Interviewer: The target is a DUF2147 domain-containing protein from Sphingomonas: MFFMILGMMMQAAQPGSGALCDVGRAVLVDLPSTSAKNEYVETAPERSGLMKLCPQLRHGLPDGYAAANDDARARASQHYPTSAPPPPWAGIYTVDAPVMAADGQSATVAISWECSGPCGSDTVSRYIRATGGWRREGKPRVLRMY

The starting minibinder is: SHHEERQRELMEKAEKLRKKLFEKANKDEEVAKEILEQFEKFVKKHKHEGPLGYFLPFLEHMKKVLFGDDDDD

Modelled complex:
């Protein structure tokens, strides 16, 4: 019983799954700061590999981010709006499941950003295990712009 | 109309700049920075002509991705 108390704040995941969710948490913390309330994180497990693997992370989104809903998705997918005025801008980050290196000391994470207008990118970031948690190492590699 | 043709030409130029940016994004940071600056100047110059202003959030995002996040954002 008392040995389980030390683990009660941790996920029920195995050590490998727990580490992947810690990487995912670091990715969410690293998302750009926003106060405009028009940036979102995709939290549906069928759309986000991270949220499928680590569903608990949908409850701890960084300040200024909300979980994407159907309205946000509709707005973010309007890349060349024809109406005047155009619909309100929205941007959505979708984080895929991290991939751990064999030695457990680094991981890569694909991040997709889709937004209103001619807007969007897919990137890959590398995270390394460091004192105090996981940290992004180097610059993201850009896989696509659109 | 020539107004519609001009807007189309401006959008095509913006899309070419985005393609050039992508071609250099992982290969040559200094060239990518120069292209991004050209792209931003072009968009800001014409931001009220059709949908070019819609590129501004994309450009701000790519600055953070390519050249680092500013902690005061």

Designer: However plausible they look, all the structures and binding effects here are computed, not measured.

Interviewer: The first step swaps F55W/F58Y/D73L into the binder. What happens?

Designer: It is a much poorer predicted binder. Trp55 keeps the old contact with target Pro118, but Tyr58 loses target Met145, meeting Trp113 and Gly120 alongside Cys119. Binder Arg18 and Tyr54 also let go of Pro118, while position 73 stays clear of the target. The bulkier rings may disturb a snug fit.

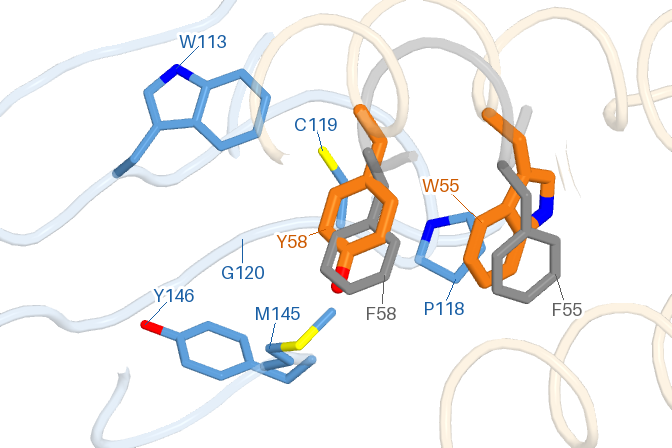
F58Y and F55W near target Trp113, Pro118, Cys119 and Met145, with old side chains gray, new ones orange and target residues blue. Each close-up shows one of several predicted models, with close polar atoms joined by dashes; the text goes by what most predictions agree on, which may be fewer bonds.

Interviewer: What about F22T/A25S/P57V?

Designer: That scores far below the start. Phe22, on the binder's first helix, lies along the target strand from Val142 to Met145, whereas little threonine reaches only Arg144. Ser25 and Val57 keep their target partners, Val142 and Trp89. I suspect the missing ring, though binder His61 also loses target Tyr93 and Ser121.

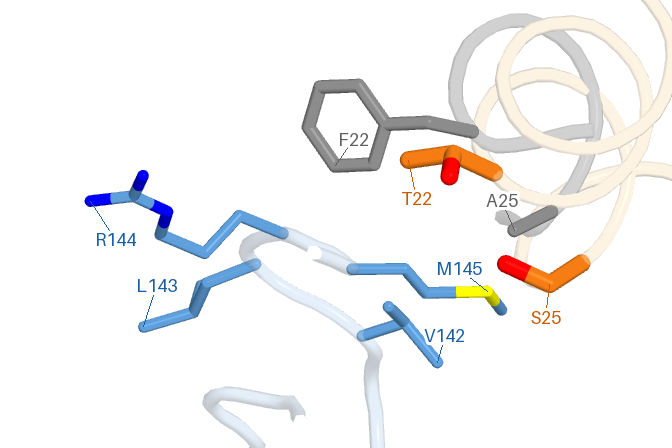
F22T and A25S beside target Val142 through Met145.

Interviewer: And N26D/F55H/V65I?

Designer: A large predicted loss, with no reliable placement on the target. Binder Asn26 normally hydrogen-bonds to the backbone of target Val142, while Phe55 and Val65 rest on target Pro118 and Pro140. Aspartate lacks asparagine's hydrogen-bond donor, which could matter, but the swaps can't be separated.

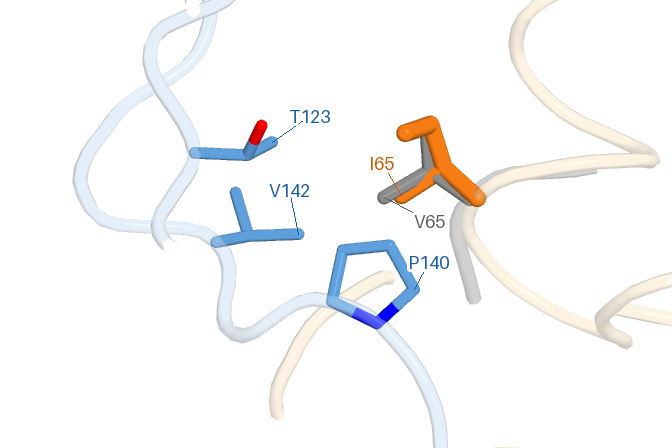
V65I near target Thr123, Pro140 and Val142.

Interviewer: How does M11N/F22K/E29P fare?

Designer: By the model, it is far less likely to bind, and its position is uncertain. Binder Met11 only grazes target Tyr80, but Lys22 puts a charge where a ring covered the strand. Pro29 removes a salt bridge to target Lys139 and may strain the second helix.

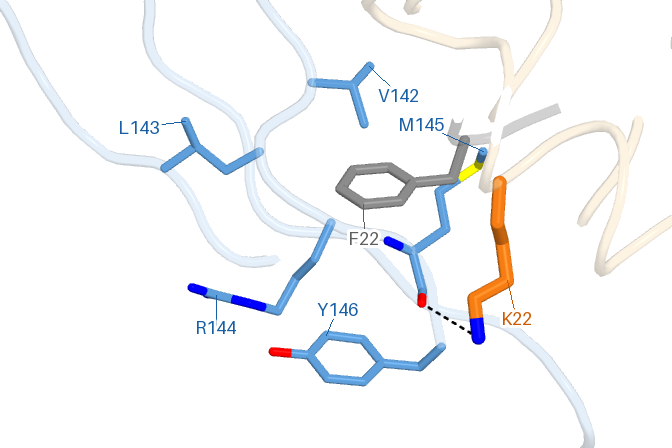
F22K beside target Val142 through Tyr146.

Interviewer: Suppose the swaps are F22Y/N26E/V65D.

Designer: The design is predicted to bind much more weakly, with no dependable complex. Asp65 brings charge to the nonpolar contact with target Pro140, and Glu26 replaces the amide that bonded to target Val142. Either could hurt, as could Tyr22's added hydroxyl.

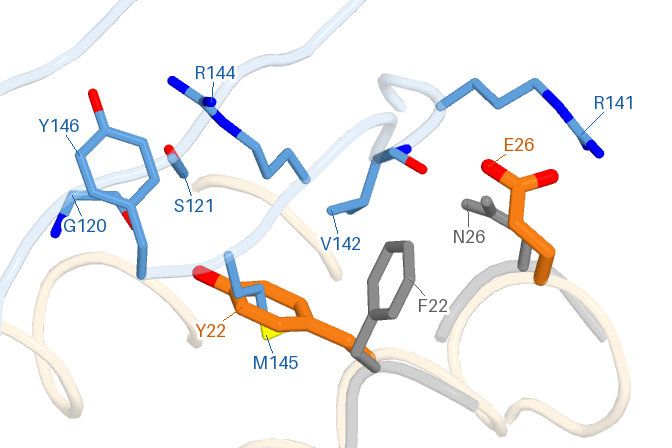
F22Y and N26E, overlaid on the starting pose, near target Arg141, Val142, Arg144 and Met145.

Interviewer: What does R8K do?

Designer: Predicted binding is essentially unchanged. Neither side chain at this first-helix position has lasting contact with the target, and the charge is preserved. The start remains the current lead.

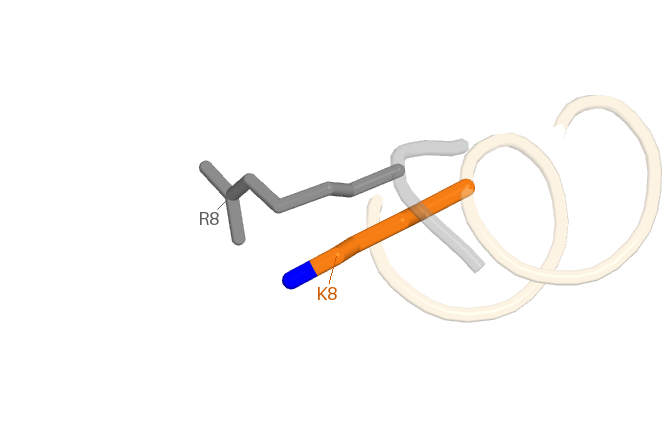
R8K, with no target residue near enough to show.

Interviewer: And F22L by itself?

Designer: That single swap brings a large predicted loss. Leucine still touches target Arg144 and Met145 but gives up Val142 and Leu143. Being hydrophobic apparently isn't enough: this stretch of strand seems to need phenylalanine's broad, flat face.

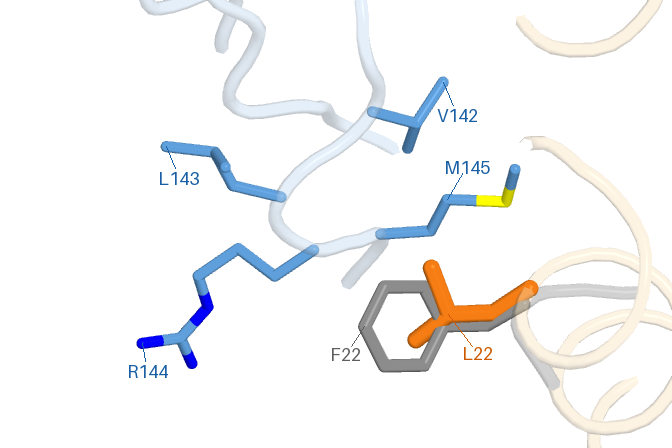
F22L beside target Val142 through Met145.

Interviewer: Where does E29K/F58E land?

Designer: It scores far below the current lead, and the model can't place it convincingly. Lys29 turns the attraction to target Lys139 into a likely repulsion. Glu58, on the third helix, puts a carboxylate where phenylalanine met target Cys119 and Met145, and burying that charge would be costly.

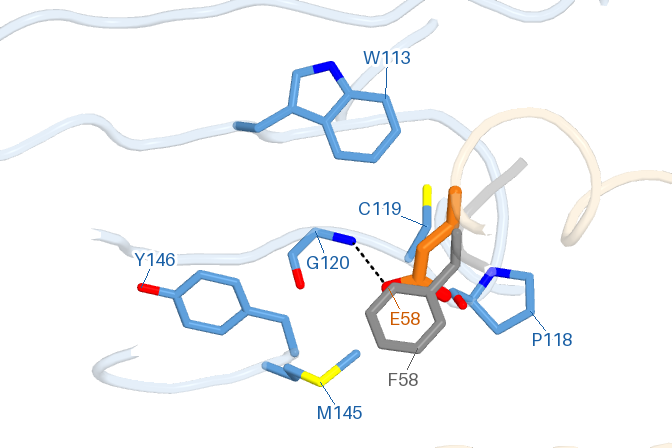
F58E near target Trp113, Cys119 and Met145.

Interviewer: What comes of F22Y/F58L?

Designer: A much poorer predicted binder. Tyr22 keeps the strand contacts and adds a hydrogen bond to the backbone of target Leu143, while Leu58 still meets target Cys119 and Met145. Those contacts don't explain the drop.

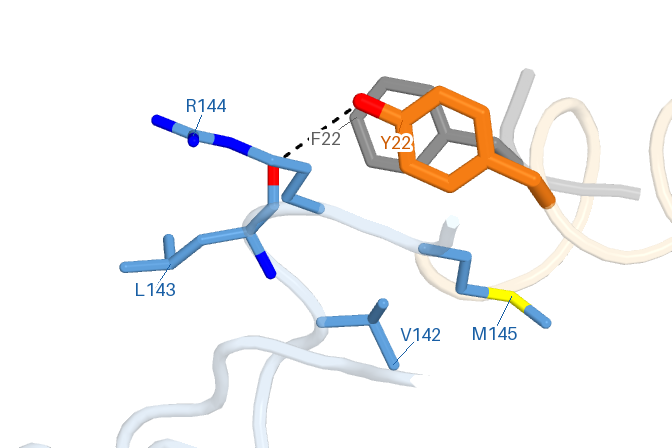
F22Y beside target Val142 through Met145.

Interviewer: Take R18Y/A25Y/F58I.

Designer: It is predicted to bind far more weakly, and the binder shifts. Arg18 hydrogen-bonded to the target backbone at Pro118 and Tyr146; tyrosine bonds at Gly120 instead. Tyr25 reaches target Lys139 and Pro140, while Ile58 trades target Met145 for Trp113. Binder Leu21 loses Met145 too. The new rings may push the first helix out of position.

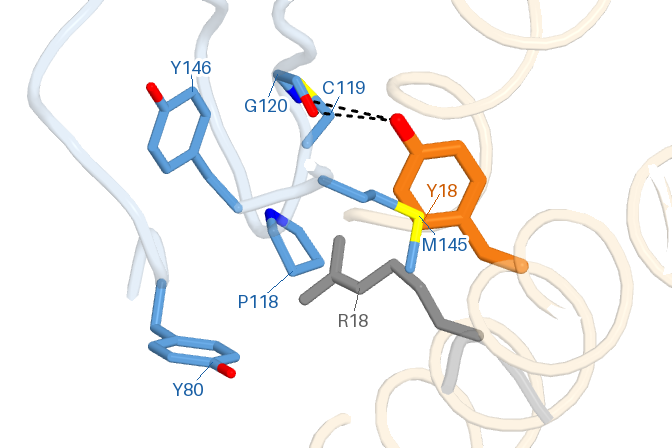
R18Y near target Pro118, Gly120, Met145 and Tyr146.

Interviewer: How about M62S?

Designer: The model finds it much less likely to bind and gives no trustworthy arrangement. Binder Met62 sits against target Met145, as do binder Leu21, Phe22 and Phe58. Small, polar serine probably leaves a hole in that hydrophobic cluster.

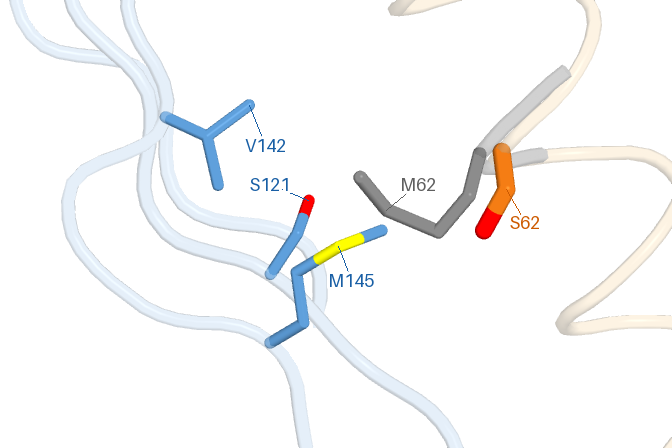
M62S near target Ser121, Val142 and Met145.

Interviewer: What is the result of Y54M?

Designer: A predicted gain, so it becomes the current lead. Tyr54, on the third helix, touched target Pro81, Pro86 and Pro118; methionine keeps just Pro118. A flexible, nonpolar chain may fit these loops more comfortably than a rigid ring, though the contacts alone don't show why.

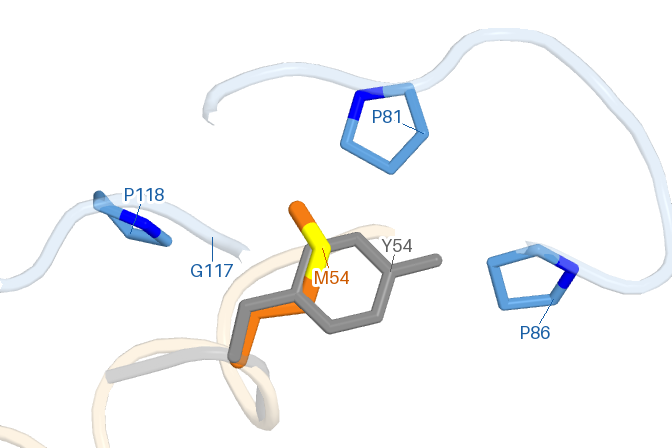
Y54M near target Pro81, Pro86 and Pro118.

Interviewer: On that design, what about R18K/F55Y/L56F?

Designer: It is a better predicted binder, and these swaps all carry forward. Lys18 preserves arginine's hydrogen bonds to the target backbone at Pro118 and Tyr146, as suits another long, positive donor. Tyr55 stays on Pro118, and position 56 has no steady target partner before or after. With the contacts unchanged, I can't credit any one swap.

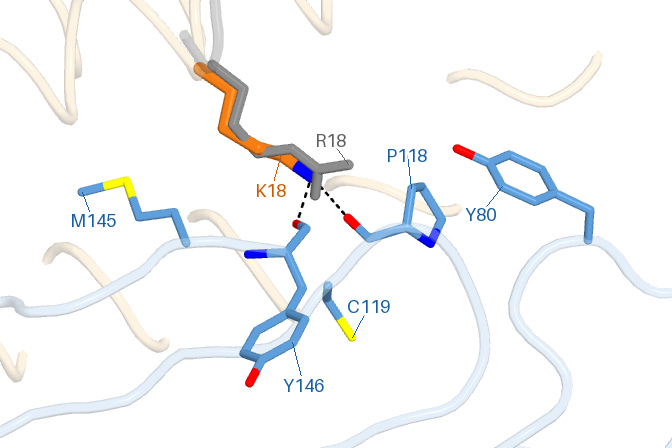
R18K near target Pro118, Met145 and Tyr146.

Interviewer: Does E23D change anything?

Designer: It scores about level with the current lead and isn't kept. Neither acid engages the target from this first-helix position. The salt bridge from binder Glu29 to target Lys139 reappears, without an evident benefit.

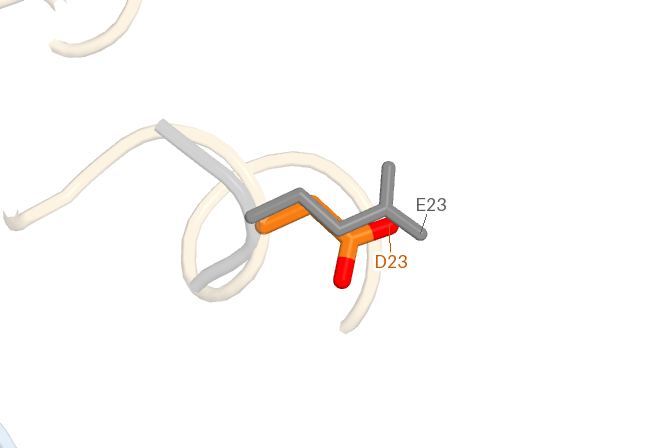
E23D, with no target residue within drawing distance.

Interviewer: And H3K/E9K/M11F?

Designer: That is a large predicted loss, with no credible docking position. Binder His3 and Glu9 had no regular target contact, and Met11 rested on target Tyr80. The lysines make the start of the helix more positive, but the old contacts offer no clear explanation.

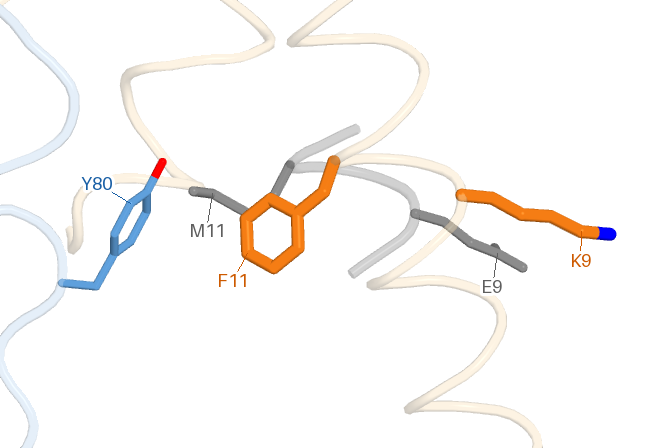
M11F and E9K, overlaid on the current lead's pose, with target Tyr80.

Interviewer: What happens with F22Y/Y55H?

Designer: It falls far below the current lead in predicted binding. Tyr22 again adds a bond to the backbone of target Leu143, His55 stays on target Pro118, and binder Lys64 gains a bond to target Ser33's backbone. The hydroxyl may be costly to bury, or histidine too polar for the proline; neither is tried alone.

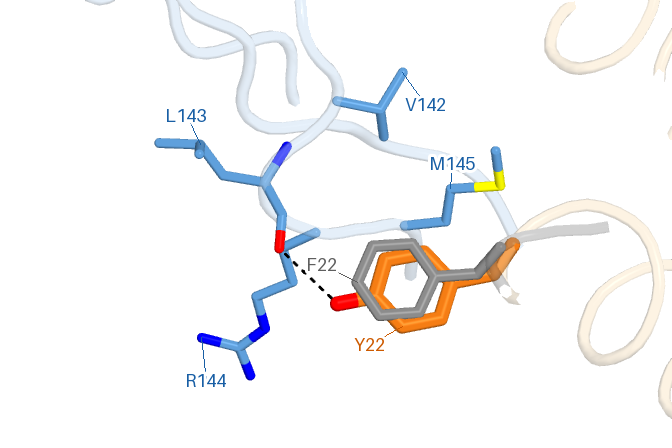
F22Y alongside target Val142 through Met145.

Interviewer: How does E15P/L21Y turn out?

Designer: It is far less likely to bind, by the model, and its orientation is unresolved. Binder Glu15 only brushed target Tyr80 and Pro118, but proline could kink the first helix. Tyrosine may also crowd the spot where Leu21 met target Met145.

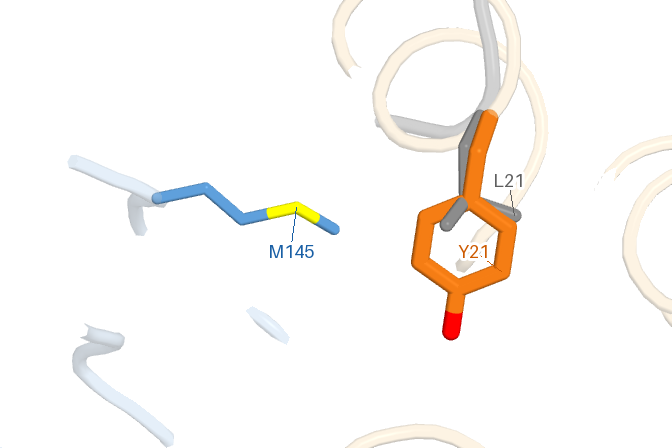
L21Y beside target Met145.

Interviewer: What about E9K/M11F, leaving His3 in place?

Designer: There is no real predicted change, so the current lead stands. Phe11 rests on target Tyr80 as methionine did, and Lys9 stays out of the interface. That implicates H3K in the earlier loss, at least in this combination.

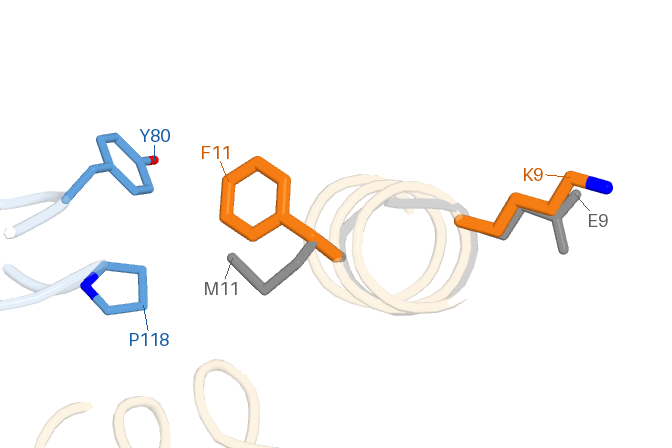
M11F and E9K with target Tyr80 and Pro118.

Interviewer: And E23D/L36H?

Designer: This is predicted to bind more tightly and becomes the current lead. Neither position holds a target contact, before or after. The bridge from binder Glu29 to target Lys139 returns, but it also did with E23D alone, without a gain. That points to His36, on the second helix, perhaps acting indirectly and perhaps needing Asp23.

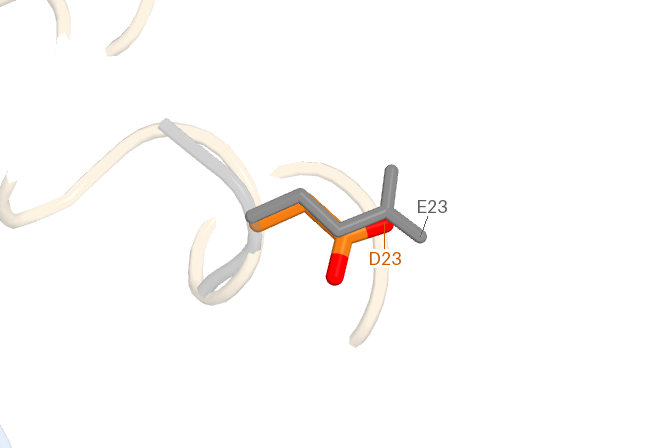
E23D, with no target residue close enough to appear.

Interviewer: Which design comes out best overall?

Designer: That one, carrying R18K/E23D/L36H/Y54M/F55Y/L56F. It is a far better predicted binder than the start, with a confidently modelled interface: SHHEERQRELMEKAEKLKKKLFDKANKDEEVAKEIHEQFEKFVKKHKHEGPLGMYFPFLEHMKKVLFGDDDDD

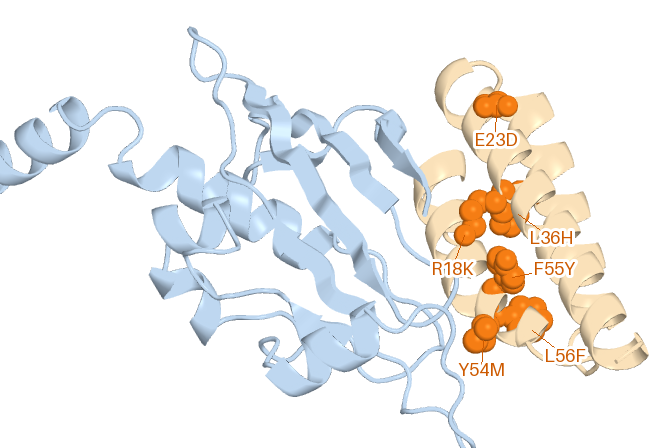
The final complex, with the target pale blue, the binder pale orange and side chains that differ from the start as orange spheres.

Interviewer: So what does this target want from a binder?

Designer: The predictions favor hydrophobic cover for target Met145 and its strand, supplied by binder Leu21, Phe22, Phe58 and Met62. The clearest evidence supports phenylalanine at 22 and methionine at 62, where single swaps to smaller residues bring large predicted losses. At the target's Pro118 loop, they favor flexible Met54, phenylalanine or tyrosine at 55, and lysine or arginine at 18 to bond with the backbone.

Around that center, binder Asn26 bonds to target Val142, Glu29 pairs with target Lys139, and Val65 rests on target Pro140. Binder His61 bonds to target Tyr93 and Ser121, while binder Pro57, Glu60 and Lys64 meet the target loop from Pro32 to Ala36. None of these is tested alone.

The predictions argue against shrinking the central side chains and, less directly, against charging the nonpolar contacts, putting tyrosine at 22 or adding prolines to the helices. They give no reason to chase extra contacts: designs with new hydrogen bonds can score far lower, while Met54 scores higher with less contact.